Reading seventeen substitutions in a minibinder for an ArsR family transcriptional regulator

The target is an ArsR family transcriptional regulator from Hyphomicrobiales, and the binder is a minibinder of 72 residues.

Target sequence: MNLGVDWEQVRRERARLVILRALAEQLNGSLDSSILEEVLPLSAIREDQPWIREQLKYLEKMDAIKLTVSESIMIATLTKRGRRHIDRDIAIEGVTRPPMLGE
Starting binder sequence: ETELERFYRRLLRRFRNNADAYIAIVERFLDDDDDDDDDEDAIEFLLETFANTMAIFLRLFRRYLERERERS

Here is the predicted structure of the unmutated complex.
């Protein structure tokens, strides 16, 4: 079992939760992708913009966020479904579940 | 010269590039004379999101200063 763990997938799923939490802290639920490159290292995740944008596109596919794209800016906005995942009301596939004992 | 100055320069460069991107988009809305109520909402959304970004830059700056004081 442990030998079959896809650690890169675990890393992606963890980053997706970190992204959702960062959006939830904002009054309008929104951040751009460029600042996420500075946010993720606070949780020991150091990845580049293409990698981060892949996570954002996955989260959009799962209806956890909405993406607003204009030229060089990609803005992610938390949806009600994404908020419910953070609140443990639902479990979105491919996103780490929030810990029960708080953040 | 110093690691602190290098950090400041990097953070300011990222700030400027990010701000320029938002400004360019807002200027395009202002140059488009199609008066659409959605343009006003879009501009407000962009400015609010830019403000979110600025708050994070400030928090990162404070965190770095705290770390540097602990290393001194």

Every structure and every verdict on binding here is computed, and none has been tested in the laboratory.

1. What verdict would you give T53I for binding the target? Thr53 sits in the binder's helix 2, where it hydrogen-bonds to the target's Asp32 and rests against the target's Ile35. The prediction is unfavourable, and by a wide margin: binding falls sharply, and the starting design remains the current lead. The model no longer settles on a reliable placement for Ile53, so there are no new contacts to read. A likely reason is that isoleucine is bulkier than threonine and cannot form the side-chain hydrogen bond to Asp32.

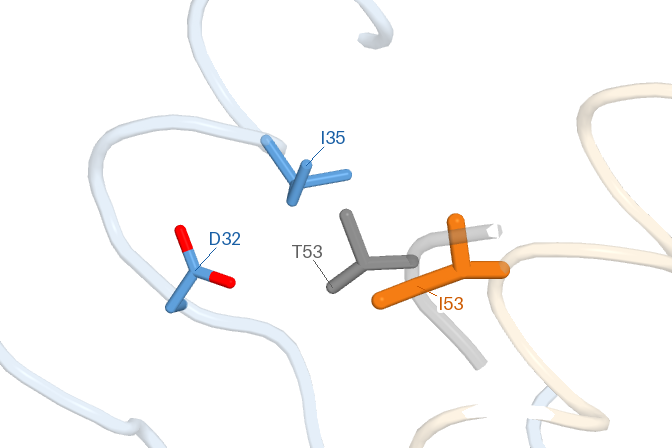
Close-up of T53I, with the old side chain in gray, the new one in orange and the target's Asp32 and Ile35 in blue. Each close-up shows one of several predicted models, with close polar atoms joined by dashes; a bond that most other predictions lack is treated as absent in the text.

2. Does I56L compromise binding relative to the current lead? Ile56, also in helix 2, lies against Leu31, Ile35 and Val39 of the target, an oily patch. No, the candidate is predicted to roughly match the lead, and the substitution is not carried forward. Leu56 meets the same three target residues, while small shifts occur around it: binder Thr53 now bonds to the backbone of Asp32 instead of its side chain, and binder Leu60 reaches Ile35. The two side chains are similar in size and equally greasy, which probably explains the flat result.

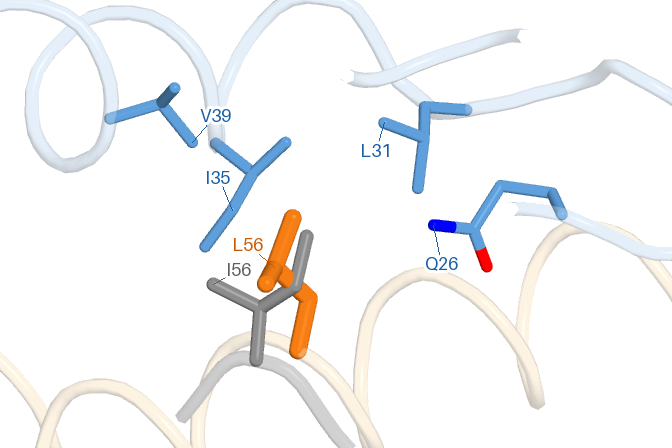
Close-up of I56L, with the target's Gln26, Leu31, Ile35 and Val39.

3. How would binding to the target shift if the binder took on N52H? Asn52, in helix 2, touches the target's Gln26, hydrogen-bonds to Asn28 and makes a second hydrogen bond to the backbone of Ser30. Binding would probably weaken a great deal, so the lead is unchanged. His52 keeps a hydrogen bond to Asn28 and leans on Leu27 and Asn28, but the bond to Ser30 is gone. Nearby, binder Ile56 loses its contacts with Leu31 and Val39, although binder Tyr22 gains one with Ile75. Histidine's larger ring seems a poor replacement for asparagine's compact polar group.

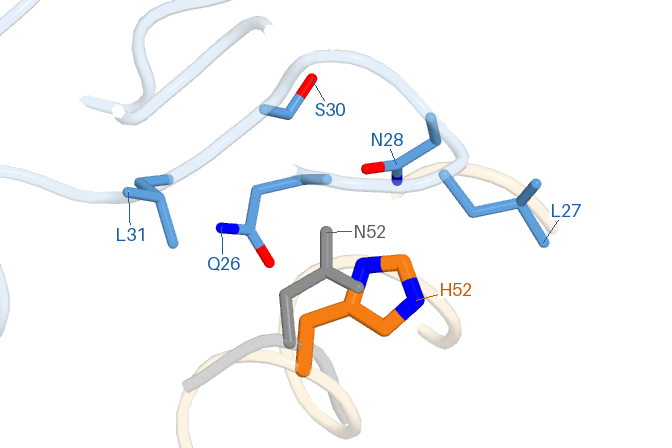
Close-up of N52H, with the target's Gln26, Leu27, Asn28, Ser30 and Leu31.

4. I would be grateful to learn whether the T53G variant is expected to keep, gain or lose binding to the target. This returns to Thr53, with its hydrogen bond to Asp32 and its contact with Ile35, and strips the side chain away. The candidate is likely to gain binding, by a plain margin, and it becomes the current lead. The contacts alone don't explain this: Gly53 only grazes Leu31 and Ile35, and binder Arg59 loses its salt bridge with the target's Glu25. Set beside the bulky isoleucine, the result suggests that small size matters here more than the lost hydrogen bond.

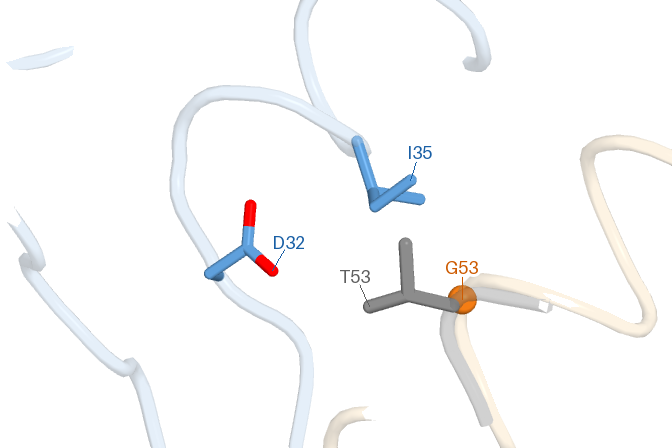
Close-up of T53G, with the target's Asp32 and Ile35.

5. Does R10K favour binding or disfavour it? Arg10 is in helix 1, and in the current lead's model it has no lasting contact with the target. Neither, it seems: predicted binding is about the same, and the lead stays in place. Lys10 makes no lasting contact either. Elsewhere, binder Leu11 picks up the target's Glu38, while Arg14 loses its packing against Glu38 and Phe57 its contact with Ile35. Since the substitution keeps the positive charge, a flat outcome is unsurprising.

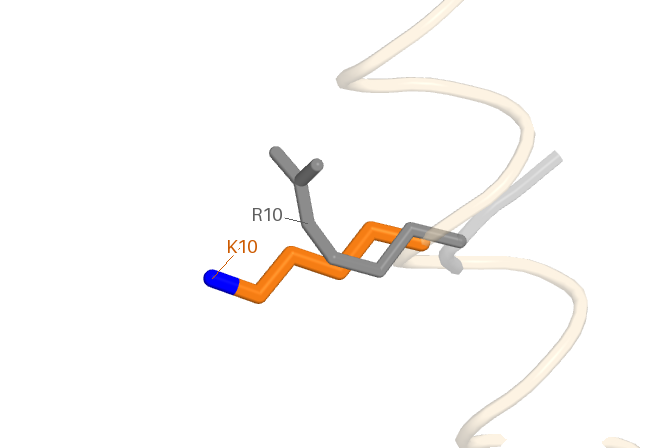
Close-up of R10K, where no target residue is close enough to be drawn.

6. What verdict would you give I56S for binding the target? Ile56 still covers Leu31, Ile35 and Val39, and serine is both smaller and polar. The prediction is unfavourable; binding goes down plainly, and the candidate is set aside. Ser56 has only faint contact with Gln26, Leu31 and Ile35, and none with Val39. The probable cause is the loss of greasy surface against a greasy patch, which also fits the harmless swap to leucine at this position.

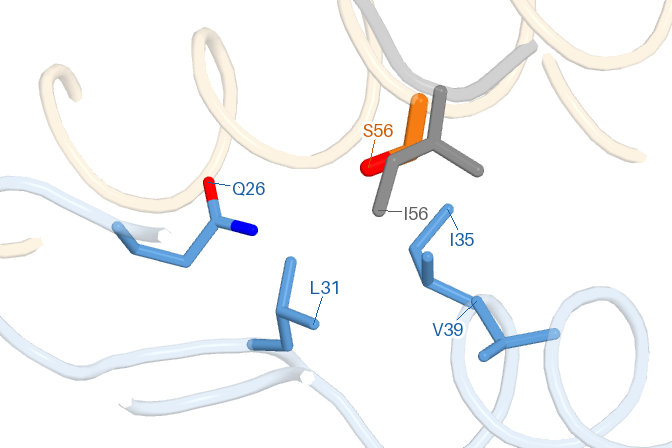
Close-up of I56S, with the target's Gln26, Leu31, Ile35 and Val39.

7. Does Y22F compromise binding relative to the current lead? Tyr22, in helix 1, hydrogen-bonds to the target's Asp32 and lies against Asp32 and Ile73. The substitution removes just the hydroxyl group. Yes, it is predicted to compromise binding plainly, and the lead holds. Phe22 still rests on Asp32 and Ile73 and even adds Ile75, but it cannot make the hydrogen bond. The aromatic ring alone appears not to be enough beside an acidic residue.

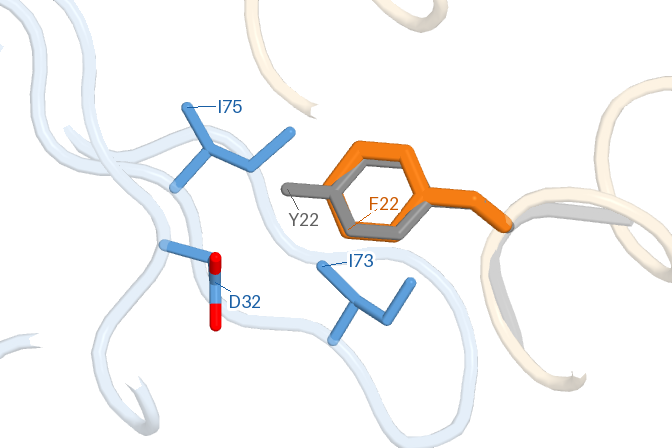
Close-up of Y22F, with the target's Asp32, Ile73 and Ile75.

8. How would binding to the target shift if the binder took on N18K? Asn18, in helix 1, hydrogen-bonds to Asp32, and lysine would bring a positive charge to that acidic neighbour. Binding would likely weaken, plainly so, and the lead does not change. Yet the model shows Lys18 forming a salt bridge with Asp32, packing against it and hydrogen-bonding to Ser34. The one recorded loss is binder Arg14's packing against Glu38. These contacts don't account for the drop, so the candidate mainly warns that an added salt bridge is no guarantee of a better prediction.

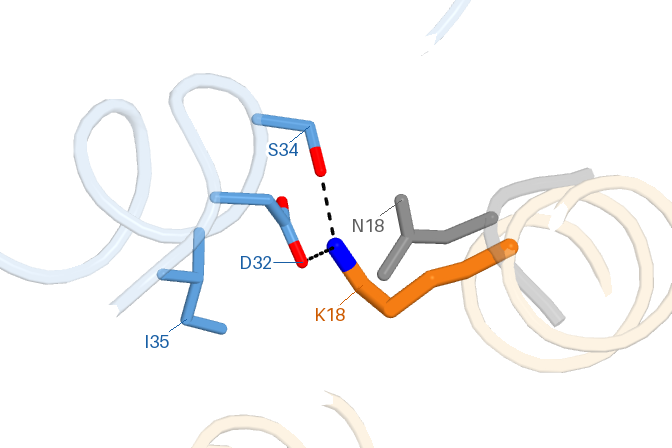
Close-up of N18K, with the target's Asp32, Ser34 and Ile35.

9. I would be grateful to learn whether the F57W variant is expected to keep, gain or lose binding to the target. Phe57, in helix 2, presses on the target's Ile35, and tryptophan offers a larger aromatic surface. The candidate is likely to keep binding at about the same level, and it is not carried forward. Trp57 meets Ile35 just as Phe57 does. The extra bulk seems to be tolerated without finding any new partner.

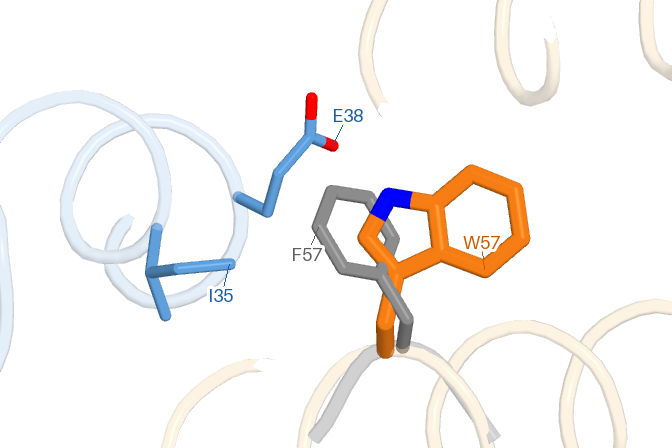
Close-up of F57W, with the target's Ile35 and Glu38.

10. Does N52H favour binding or disfavour it, now that glycine occupies position 53? Asn52 has the same role as before: contact with Gln26, a hydrogen bond to Asn28 and another to the backbone of Ser30. The substitution disfavours binding, and the predicted loss is again large, so the lead stands. This time His52 touches Gln26 and Leu27 but keeps neither hydrogen bond. Binder Tyr22 gains Ile75, while Phe57 loses Ile35. The repeat suggests that the problem lies with histidine at this site, whichever of the two residues sits next to it.

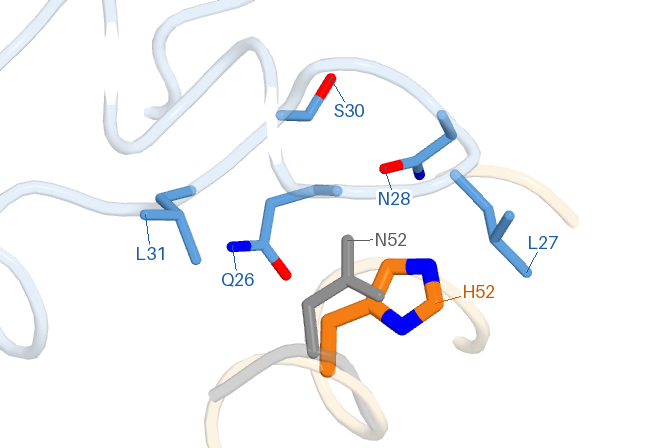
Close-up of N52H in the later lead, with the target's Gln26, Leu27, Asn28, Ser30 and Leu31.

11. What verdict would you give L60P for binding the target? Leu60, further along helix 2, packs against the target's Glu38 and Leu42. The prediction is unfavourable; binding goes down plainly, and the lead is kept. Pro60 holds no lasting contact with the target, and binder Arg14 loses its packing against Glu37. Proline fits badly inside a helix, so both the missing leucine surface and a disturbed helix could contribute.

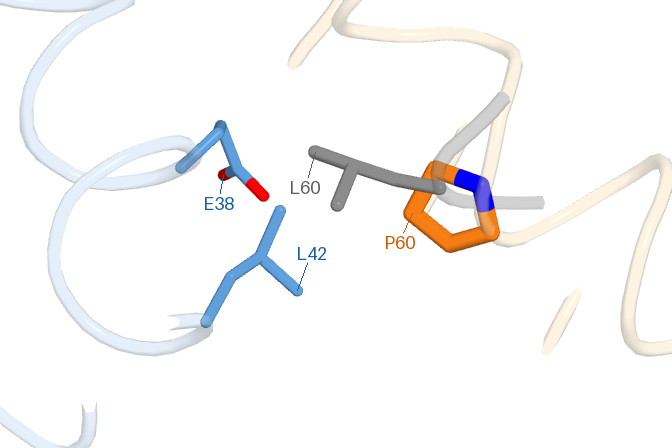
Close-up of L60P, with the target's Glu38 and Leu42.

12. Does F57L compromise binding relative to the current lead? Phe57 rests on Ile35, and leucine would replace its aromatic ring with a smaller, still greasy side chain. No, it is a plain predicted improvement, and this candidate becomes the current lead, carrying both Gly53 and Leu57. Leu57 touches Ile35 and also Glu38. Elsewhere, binder Arg14 gains contact with Ser34, and Tyr22 with Ile75. A smaller side chain may let the surfaces settle together better, since the larger tryptophan brought no gain.

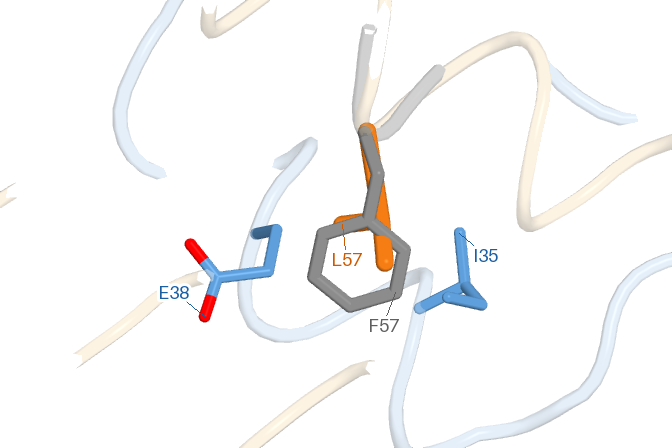
Close-up of F57L, with the target's Ile35 and Glu38.

13. How would binding to the target shift if the binder took on R28K? Arg28, near the end of helix 1, hydrogen-bonds to the target's Ser70 in the current lead. Binding would probably not shift much, and the lead is retained. Lys28 gives up that hydrogen bond and only brushes Glu71. Because the positive charge remains near an acidic residue, the exchange may cost little, and the lost bond does not appear decisive.

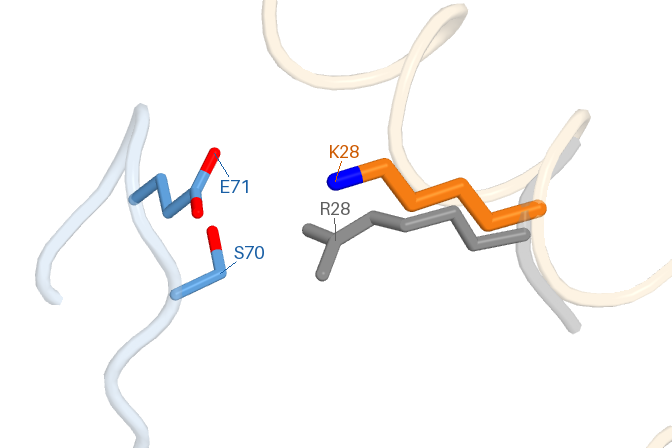
Close-up of R28K, with the target's Ser70 and Glu71.

14. I would be grateful to learn whether the L57P variant is expected to keep, gain or lose binding to the target. Leu57 now contacts Ile35 and Glu38 from within helix 2. The candidate is likely to lose binding, and heavily, so the lead stays as it is. No trustworthy placement emerges for Pro57, which leaves its contacts unknown. The likeliest reason is that proline disrupts the helix that presents this face to the target.

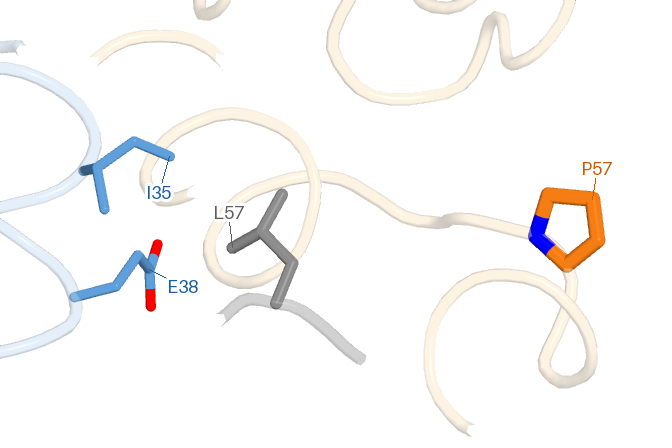
Close-up of L57P, with the variant laid onto the earlier design's pose and the target's Ile35 and Glu38 drawn.

15. Does A21E favour binding or disfavour it? Ala21, in helix 1, is a small residue resting on the target's Ile73, and glutamate is longer and negatively charged. Neither, it seems: predicted binding is about level, and the lead is unaltered. Glu21 makes only light contact with Ser72 and Ile73, while binder Arg63 gains a contact with Leu42. Alanine's small surface probably contributed little, so little is lost.

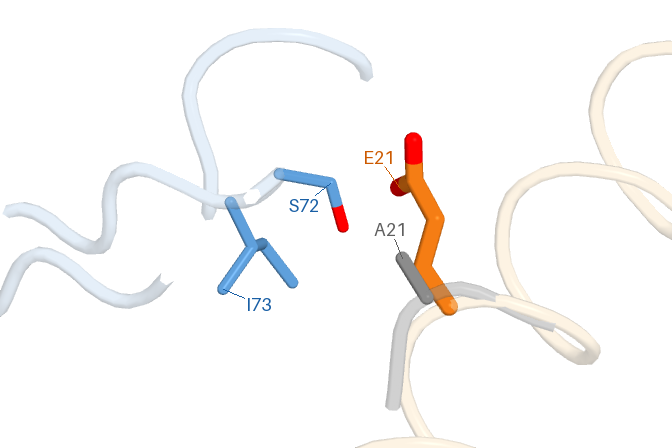
Close-up of A21E, with the target's Ser72 and Ile73.

16. What verdict would you give E70A for binding the target? Glu70 lies near the far end of helix 2 and has no lasting contact with the target. The prediction is neutral; binding is about flat, and the substitution is not adopted. Ala70 has no lasting contact either. Removing a charge this far from the interface seems to matter little.

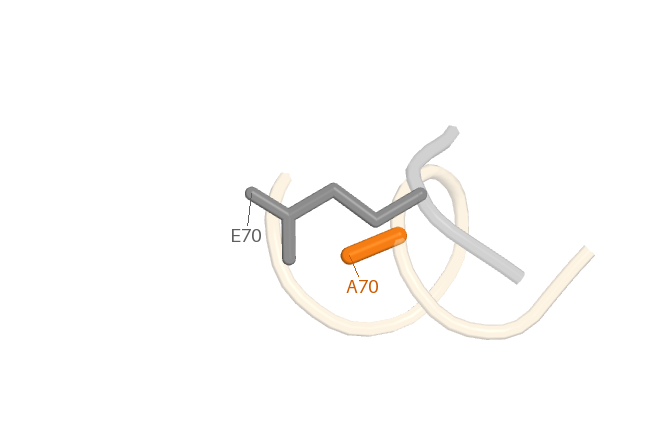
Close-up of E70A, where no target residue is close enough to be drawn.

17. Does R63D compromise binding relative to the current lead? Arg63, in helix 2, has only a slight contact with the target's Leu42, and aspartate reverses its charge. No, the candidate is predicted to match the lead closely, and it is not carried forward. Asp63 has no lasting contact with the target. The arginine was probably contributing little to begin with.

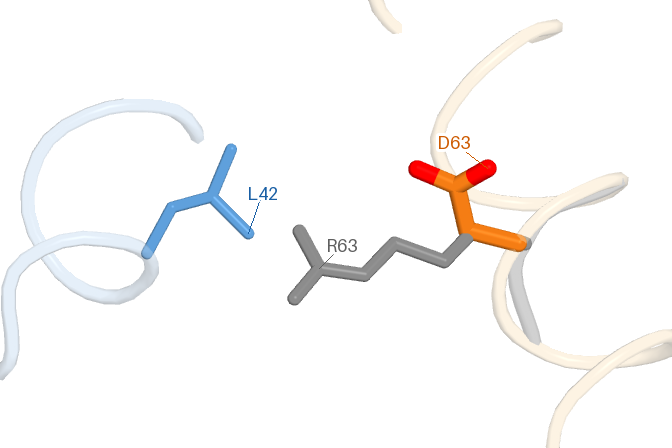
Close-up of R63D, with the target's Leu42.

The best design overall is therefore the one carrying T53G + F57L, predicted to bind far better than the starting design.

Final binder sequence: ETELERFYRRLLRRFRNNADAYIAIVERFLDDDDDDDDDEDAIEFLLETFANGMAILLRLFRRYLERERERS

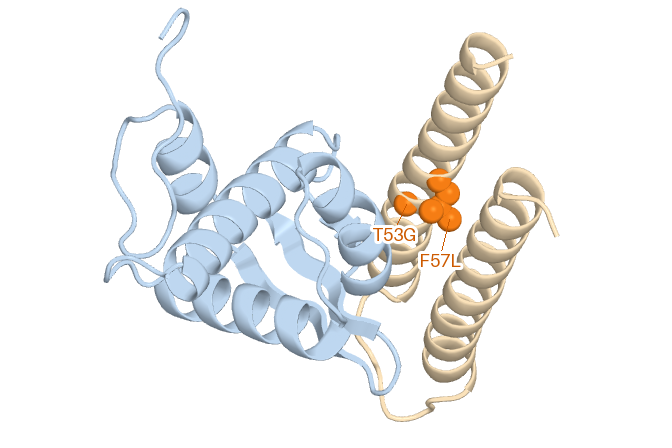
The whole final complex, with the target in pale blue, the binder in pale orange and the side chains that differ from the start as orange spheres.

What does this target want from a binder? The predictions favor a helix 2 that lays a greasy face on the target's Leu31, Ile35, Val39 and Leu42. Position 56 needs a fairly large greasy side chain: isoleucine and leucine score alike, while serine falls short. Position 57 accepts phenylalanine or tryptophan but does best with leucine. Position 60 appears to need its leucine, though only proline was tried there, so lost contact and helix damage cannot be separated. Proline is best avoided along this stretch.

Position 53 favors very little bulk. Glycine beats threonine and isoleucine does badly, although the contacts leave glycine's advantage partly unexplained. Next to it, position 52 favors asparagine, which bonds to Asn28 and to the backbone of Ser30; histidine fails in both settings.

On helix 1, the predictions favor polar partners for the target's Asp32. Tyrosine at 22 supplies both a ring and a hydrogen bond, and losing the bond costs binding. Asparagine at 18 outperforms lysine, for reasons the contacts don't show, so adding positive charge beside an acid is not a safe rule.

Positions 10, 21, 28, 63 and 70 tolerate the single changes tried, which makes them reasonable places to adjust other properties. Arg14, Ile25, Phe45 and Thr49 also touch the target in the final model, but they were never varied, so their importance remains an open question.